Interviewer: A tyrosine sits on a strand of our target, the small subunit of molybdopterin converting factor from Streptosporangiales, amid hydrophobic residues with charged ones nearby. A 93-residue minibinder is modelled with its sheet against this site.

The target: MSARPVMLVTFVLPSTLRHWVGDTSEVRVFAVADHRDTQPTLGGALDTLRRTHPSLEQRLRDDYGRIRRHINMFVCGENARRIGGLDCVLPPGAEVYVLPALA

The starting binder: MKYKAVVEEFEKGGEERFAVLAQDDKGNEFFILFSKNSGAILKVMKLDESGGITFESYFVPKKVVKKLFKLAKKNYDDLVDYLVDYIEKVVKL

Co-folded model of the target and the binder:
Amino acid sequence: MSARPVMLVTFVLPSTLRHWVGDTSEVRVFAVADHRDTQPTLGGALDTLRRTHPSLEQRLRDDYGRIRRHINMFVCGENARRIGGLDCVLPPGAEVYVLPALA
Amino acid sequence: MKYKAVVEEFEKGGEERFAVLAQDDKGNEFFILFSKNSGAILKVMKLDESGGITFESYFVPKKVVKKLFKLAKKNYDDLVDYLVDYIEKVVKL
Repeated sequence: MSARPVMLVTFVLPSTLRHWVGDTSEVRVFAVADHRDTQPTLGGALDTLRRTHPSLEQRLRDDYGRIRRHINMFVCGENARRIGGLDCVLPPGAEVYVLPALA
Repeated sequence: MKYKAVVEEFEKGGEERFAVLAQDDKGNEFFILFSKNSGAILKVMKLDESGGITFESYFVPKKVVKKLFKLAKKNYDDLVDYLVDYIEKVVKL
């Protein structure tokens, strides 16, 4: 009862965030499910990102692990805030576009 | 300007793209992904009080693609107005 599901997730970054990741336009991480009977979530992907690219992740979530108010993440075209936020389940090969929130 | 909007530039797999996040005065939201290289709409999400509607760009007319490409080079405010108005028209048809 050891293996939790894992999924490859791509964060697609606007130009203003690329310097935190060596000027790359996208970052791929493995999202790990919380339990073996669940699927990976956006929160799981961001937890991996925090380990691999902490400076970038700090621009996306606050110290309490919440997505910052001025940031939207679109999971395959849907705003994560409307489909469960950090708990939203990721489809295989999910692409997450990071954008500023509307003013 | 008809919409509150954010336009951000991206690159995915070597293809230059931009995304438009827009909202009208009724609170309807639009997420639109556009290829700067081809001038194609890659993804649309419209979200209103009753739910979301999505489609892929494979059926977008060439004249619309050419117009979007021209506007993307000139003025993002005009691009957003034209693009969202086009999406509104297509969704209702």

Designer: Every structure and binding effect here is inferred by computation, not observed.

Interviewer: With Glu29Asp, would the binder hold on more firmly? Its Glu29 lies against target Arg82 and forms a salt bridge.

Designer: No, less firmly, by prediction. Aspartate keeps the bridge but loses the packing, probably because it is one carbon shorter. Binder Phe31 also loses touch with target Leu99.

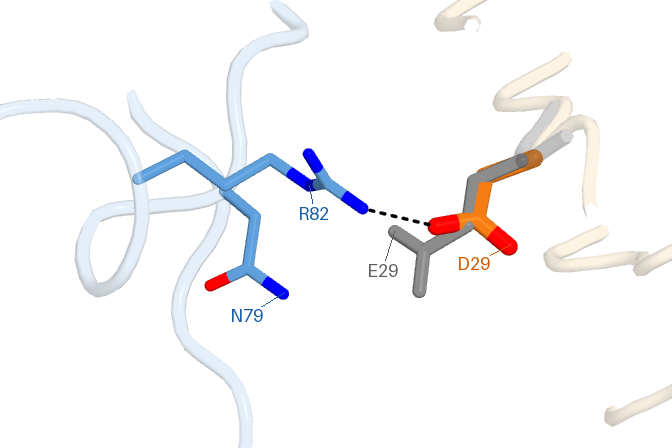
Glu29Asp beside target Asn79 and Arg82, with the old side chain gray, the new one orange and target residues blue. In every panel, a dashed line is a polar contact in that particular model; the description keeps to bonds found in a majority of the models.

Interviewer: Is Glu16Lys a gain, a loss or neutral? Binder Glu16, on strand 2, has no steady target contact.

Designer: Neutral, as computed. Lysine finds no partner either, which may be why reversing the charge matters little. The starting binder remains the running best.

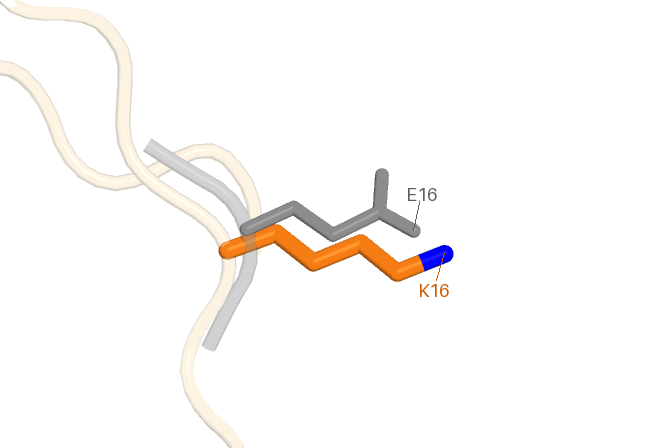
Glu16Lys, with no target residue near enough to draw.

Interviewer: How would binding shift with Glu8Phe + Arg17Trp? Binder Glu8 rests on target Pro14, Leu99 and Pro100, while binder Arg17 hydrogen-bonds to that tyrosine, target Tyr97.

Designer: It is predicted to weaken greatly. Phenylalanine keeps the same neighbours, but tryptophan makes no steady contact, and backbone hydrogen bonds rearrange around binder strand 1. Losing the tyrosine bond may contribute, though the two mutations cannot be separated.

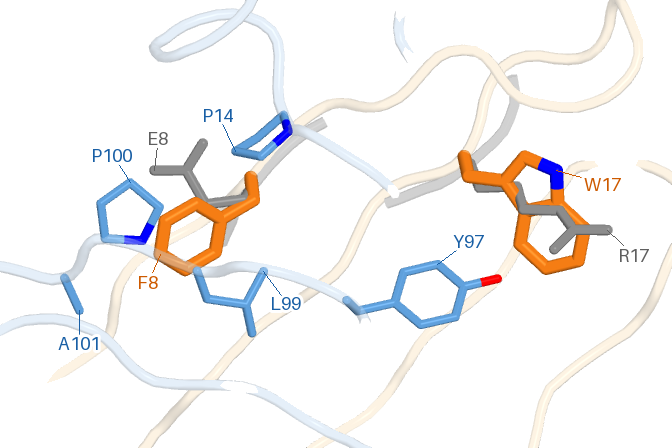
Glu8Phe + Arg17Trp with target Pro14, Tyr97, Leu99 and Pro100.

Interviewer: True or false: Arg17Ile + Gln23Lys makes a weaker binder. On binder strand 2, Arg17 bonds to target Tyr97, and Gln23 touches target Leu102.

Designer: True, much weaker in the prediction. Lysine still meets that leucine, but isoleucine only grazes the tyrosine and has no side-chain group to hydrogen-bond with it. Either that loss or the new charge at 23 could be responsible.

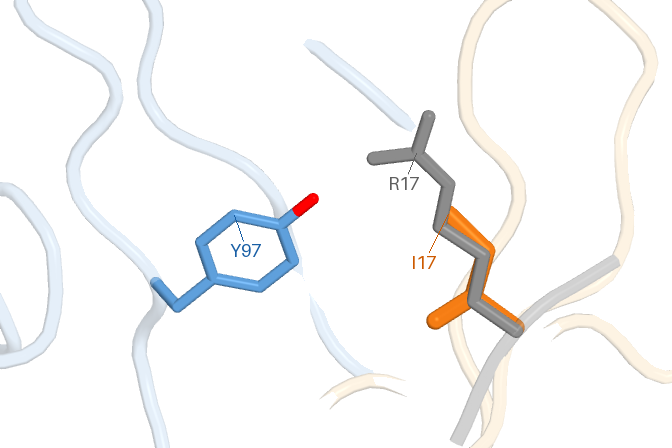
Arg17Ile with target Tyr97.

Interviewer: Consider Glu9Tyr, where the binder's glutamate just brushes target Pro14, Ser15 and Arg18. Does it raise, lower or preserve binding?

Designer: It preserves predicted binding and is not kept. Binder Tyr9 hydrogen-bonds to target Arg18 through its backbone, which presumably needs no particular side chain.

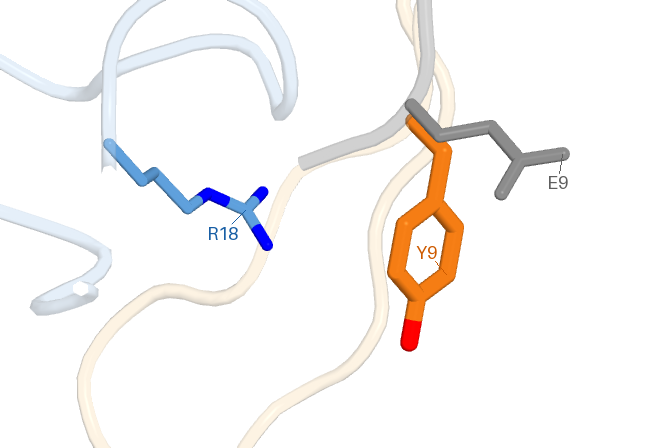
Glu9Tyr with target Arg18.

Interviewer: How does Phe31Val compare with the running best in affinity? Binder Phe31, on strand 3, covers target Phe74, Gly77 and Leu99.

Designer: It falls far short in the prediction, and no reliable bound arrangement emerges. Valine is probably too small to span the hydrophobic patch under the ring.

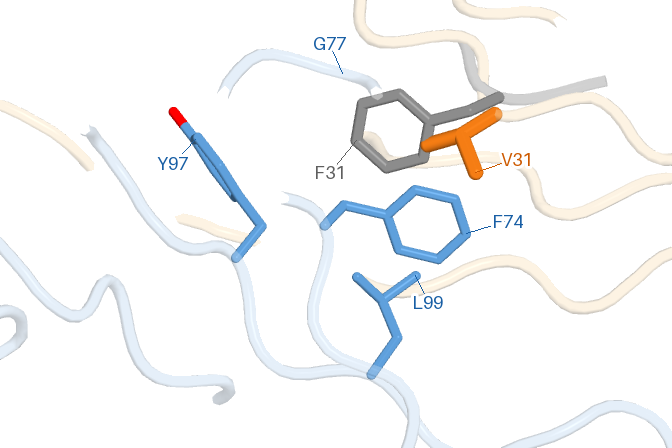
Phe31Val laid onto the earlier design's pose, with target Phe74, Gly77, Tyr97 and Leu99.

Interviewer: Would Lys4Arg + Ala19Leu give a firmer hold? Binder Lys4 hydrogen-bonds to the backbone of target Ala103, and binder Ala19 hardly reaches target Leu99.

Designer: No, the modelled hold is far looser. Arginine keeps the bond and leucine meets target Tyr97 and Leu99, but binder Glu8 and Lys12 lose some packing. Added bulk may displace strand 1, though neither mutation is tested alone.

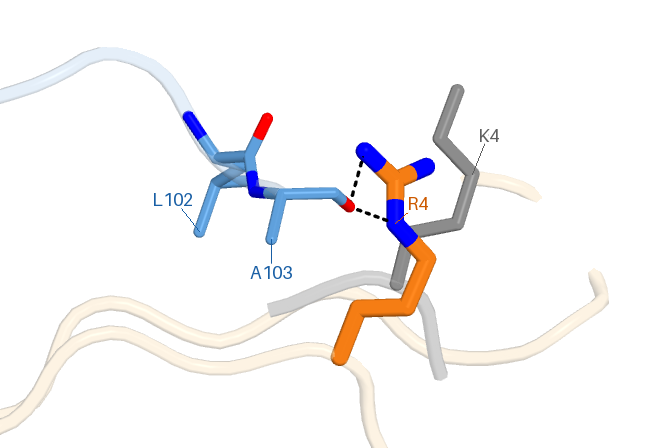
Lys4Arg with target Leu102 and Ala103.

Interviewer: Label Val90Ile as gain, loss or neutral. Binder Val90 sits in helix 2, without lasting target contact.

Designer: A predicted gain, and it becomes the running best. Isoleucine makes no steady contact either, and binder Glu8 slips off target Leu99. The contacts do not explain the improvement.

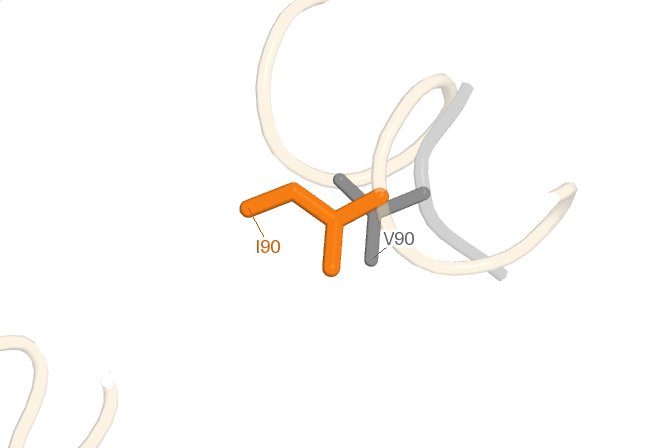
Val90Ile, with no target residue close enough to show.

Interviewer: What happens to binding with Phe10Met + Ile53Tyr? Binder Phe10, on strand 1, nestles among target Val12, Leu13, Pro14, Tyr97, Val98 and Leu99. Binder Ile53, on strand 5, has no steady target partner.

Designer: It is expected to strengthen, so both mutations join Val90Ile in the running best. Methionine keeps those neighbours except Val98, and the new tyrosine stays out of contact. Binder Phe31 gains target Tyr97, while binder Lys12 loses its salt bridge to target Glu26. Flexible methionine may fit the patch better, but the credit belongs to the pair.

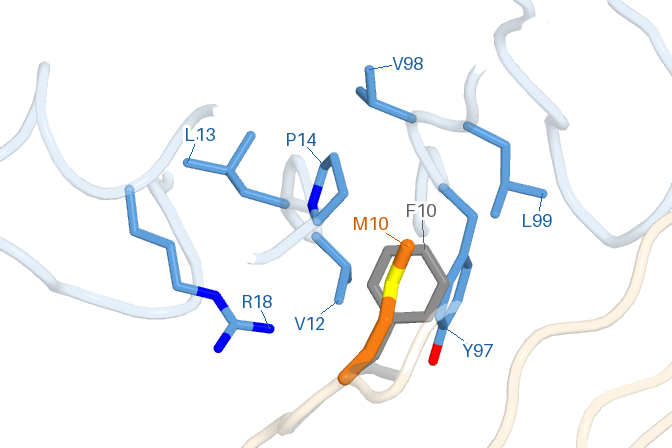
Phe10Met among target Val12, Leu13, Pro14, Tyr97, Val98 and Leu99.

Interviewer: True or false: Leu21Ile + Leu33Tyr weakens binding. Binder Leu21 lies on target Phe74 and Leu102, and binder Leu33 on target Tyr97.

Designer: True, and the computed drop is large. Both positions keep their partners, and isoleucine adds target Leu99, so the contacts offer no clear explanation. Branching near the backbone at 21 or a larger ring at 33 might fit poorly.

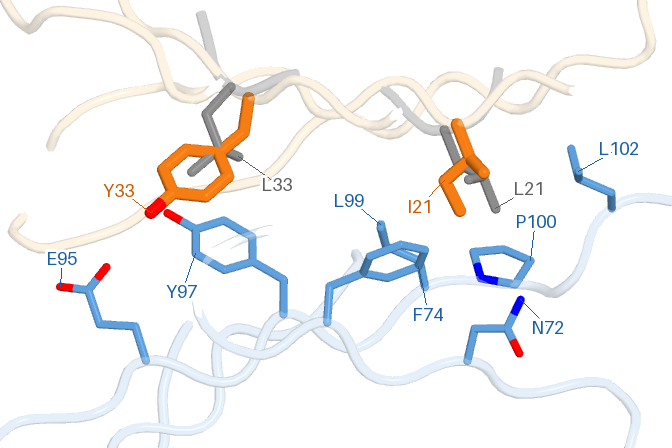
Leu21Ile + Leu33Tyr with target Phe74, Tyr97, Leu99 and Leu102.

Interviewer: Does Met45Gln raise, lower or preserve binding? Binder Met45, on strand 4, leans on the target loop at Gly77 and Glu78.

Designer: It preserves it in the model, and methionine stays. Glutamine touches only the glycine, suggesting that this spot tolerates a polar chain of similar length.

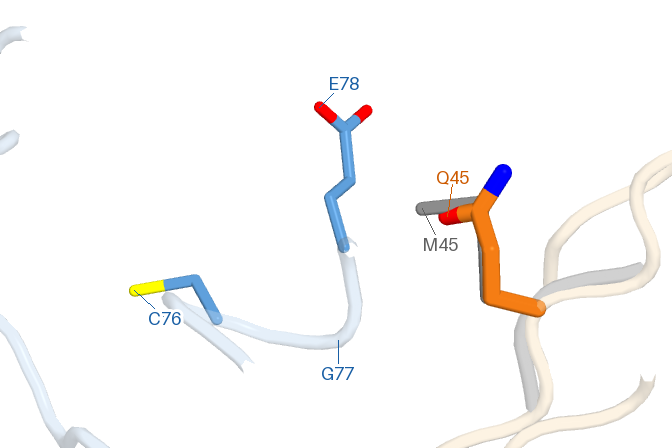
Met45Gln with target Cys76, Gly77 and Glu78.

Interviewer: How does Phe31Ser + Lys43Leu measure up to the running best? Binder Phe31 now contacts target Phe74, Gly77 and Tyr97, and binder Lys43 hydrogen-bonds to the backbone of target Cys76.

Designer: Its predicted affinity is far lower, and the binder cannot be placed with confidence. Serine lacks the ring, and leucine's side chain cannot donate that bond. This echoes Phe31Val, though each mutation's share is unknown.

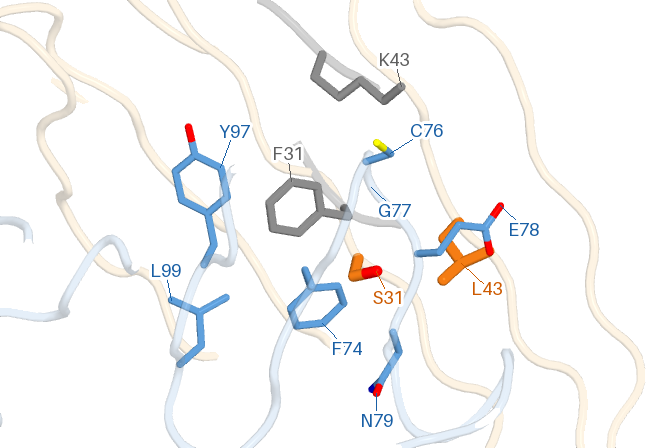
Phe31Ser + Lys43Leu with target Phe74, Cys76, Gly77 and Tyr97.

Interviewer: Would the binder grip more firmly with Leu47Lys? Its Leu47, on strand 4, rests against target Arg82.

Designer: No, about as firmly as before by prediction, so leucine stays. Lysine keeps that contact and adds a salt bridge to target Glu78. The cost of shedding water, or the nearby arginine's like charge, may cancel the benefit.

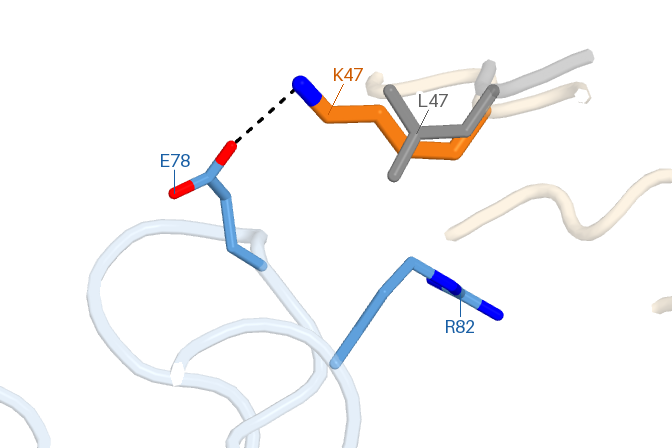
Leu47Lys with target Glu78 and Arg82.

Interviewer: Gain, loss or neutral for Glu29Trp? In the running best, binder Glu29 only skims target Asn79 and Arg82.

Designer: A large predicted loss. Tryptophan settles on target Leu102, which binder Gln23 no longer touches. Together with Glu29Asp, this suggests that the position benefits from both negative charge and reach.

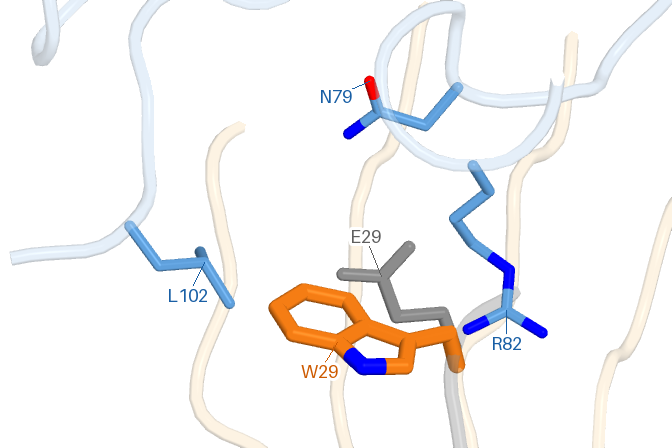
Glu29Trp with target Asn79, Arg82 and Leu102.

Interviewer: How would binding respond to Leu33Glu + Met45Ile? Binder Leu33 touches target Tyr97, and binder Met45 touches target Gly77 and Glu78.

Designer: It is predicted to weaken sharply. Glutamate stays against the tyrosine and adds a hydrogen bond, isoleucine reaches only the glycine, and binder Lys43 loses its bond to target Cys76. Partly burying a charge could be costly, as could loosening the hold on that loop.

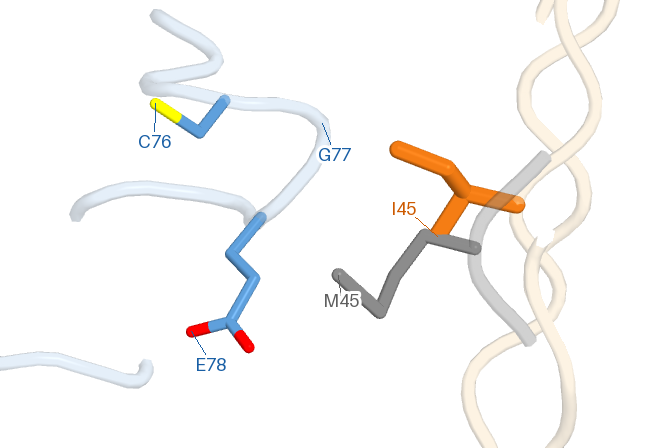
Met45Ile with target Cys76, Gly77 and Glu78.

Interviewer: True or false: Glu8Trp gives a weaker binder. Binder Glu8 now sits against target Pro14 and Pro100.

Designer: True, far weaker as computed, with no trustworthy placement on the target. The space by those prolines may not suit a large ring, which would also fit the design containing Glu8Phe.

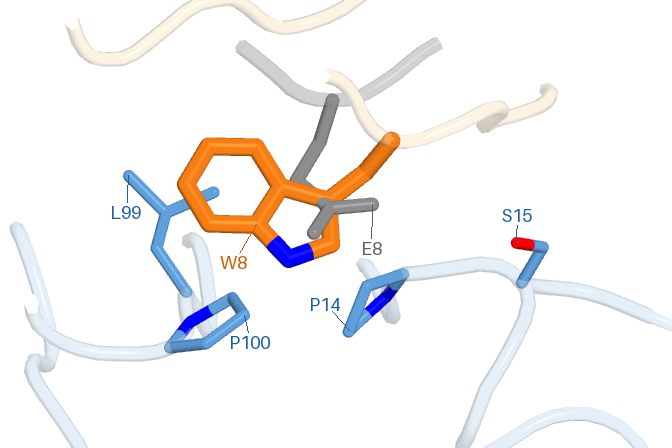
Glu8Trp with target Pro14, Ser15, Leu99 and Pro100.

Interviewer: Consider Leu21His, on strand 2, where the binder's leucine contacts target Phe74 and Leu102. Does it raise, lower or preserve binding?

Designer: It raises predicted binding and becomes the running best. Histidine keeps both partners, while binder Glu29 gains a hydrogen bond to target Asn79 and recovers its packing and salt bridge with target Arg82. A flat, polar ring may suit this boundary between hydrophobic and charged surface.

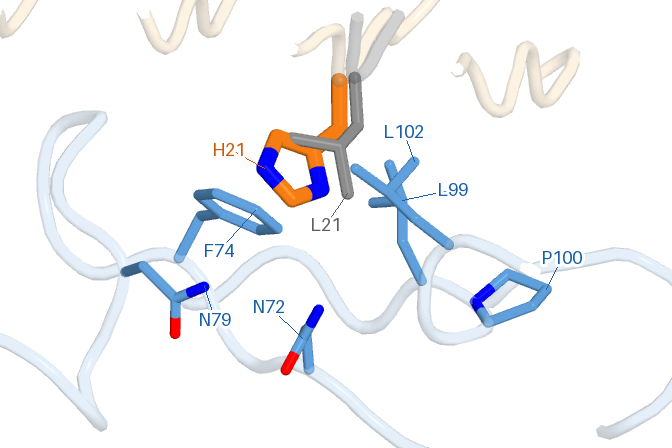
Leu21His with target Asn72, Phe74, Asn79 and Leu102.

Interviewer: Which design is best overall?

Designer: The one carrying Phe10Met + Leu21His + Ile53Tyr + Val90Ile. Its predicted binding is far better than the starting binder's, and its interface is modelled with confidence.

Its sequence: MKYKAVVEEMEKGGEERFAVHAQDDKGNEFFILFSKNSGAILKVMKLDESGGYTFESYFVPKKVVKKLFKLAKKNYDDLVDYLVDYIEKIVKL

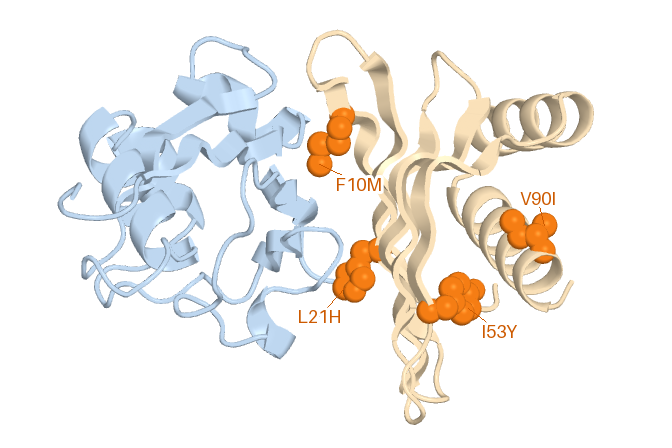
The whole final complex, with the target pale blue, the binder pale orange and the side chains that differ from the start as orange spheres.

Interviewer: What does this target want from a binder?

Designer: The predictions favor a sheet that closely covers target Phe74, Tyr97, Leu99 and Leu102. On the binder, that means an aromatic ring at 31, a hydrophobic chain such as methionine at 10, histidine at 21 and leucine at 33.

Around that core, they favor polar chains with reach. Binder Arg17 meets target Tyr97 and Glu95, binder Lys12 shares that glutamate, binder Glu29 engages target Asn79 and Arg82, and binder Lys43 bonds to the backbone of target Cys76. Binder Ile90 helps for no evident reason, and binder Tyr53 is supported only alongside Met10.

They disfavor shrinking binder positions 31 or 29 and putting tryptophan at 8 or 29. Replacing binder Arg17 or Leu33, or enlarging binder Ala19, also looks risky, though that evidence comes only from paired mutations. Extra contacts alone do not assure better predicted binding.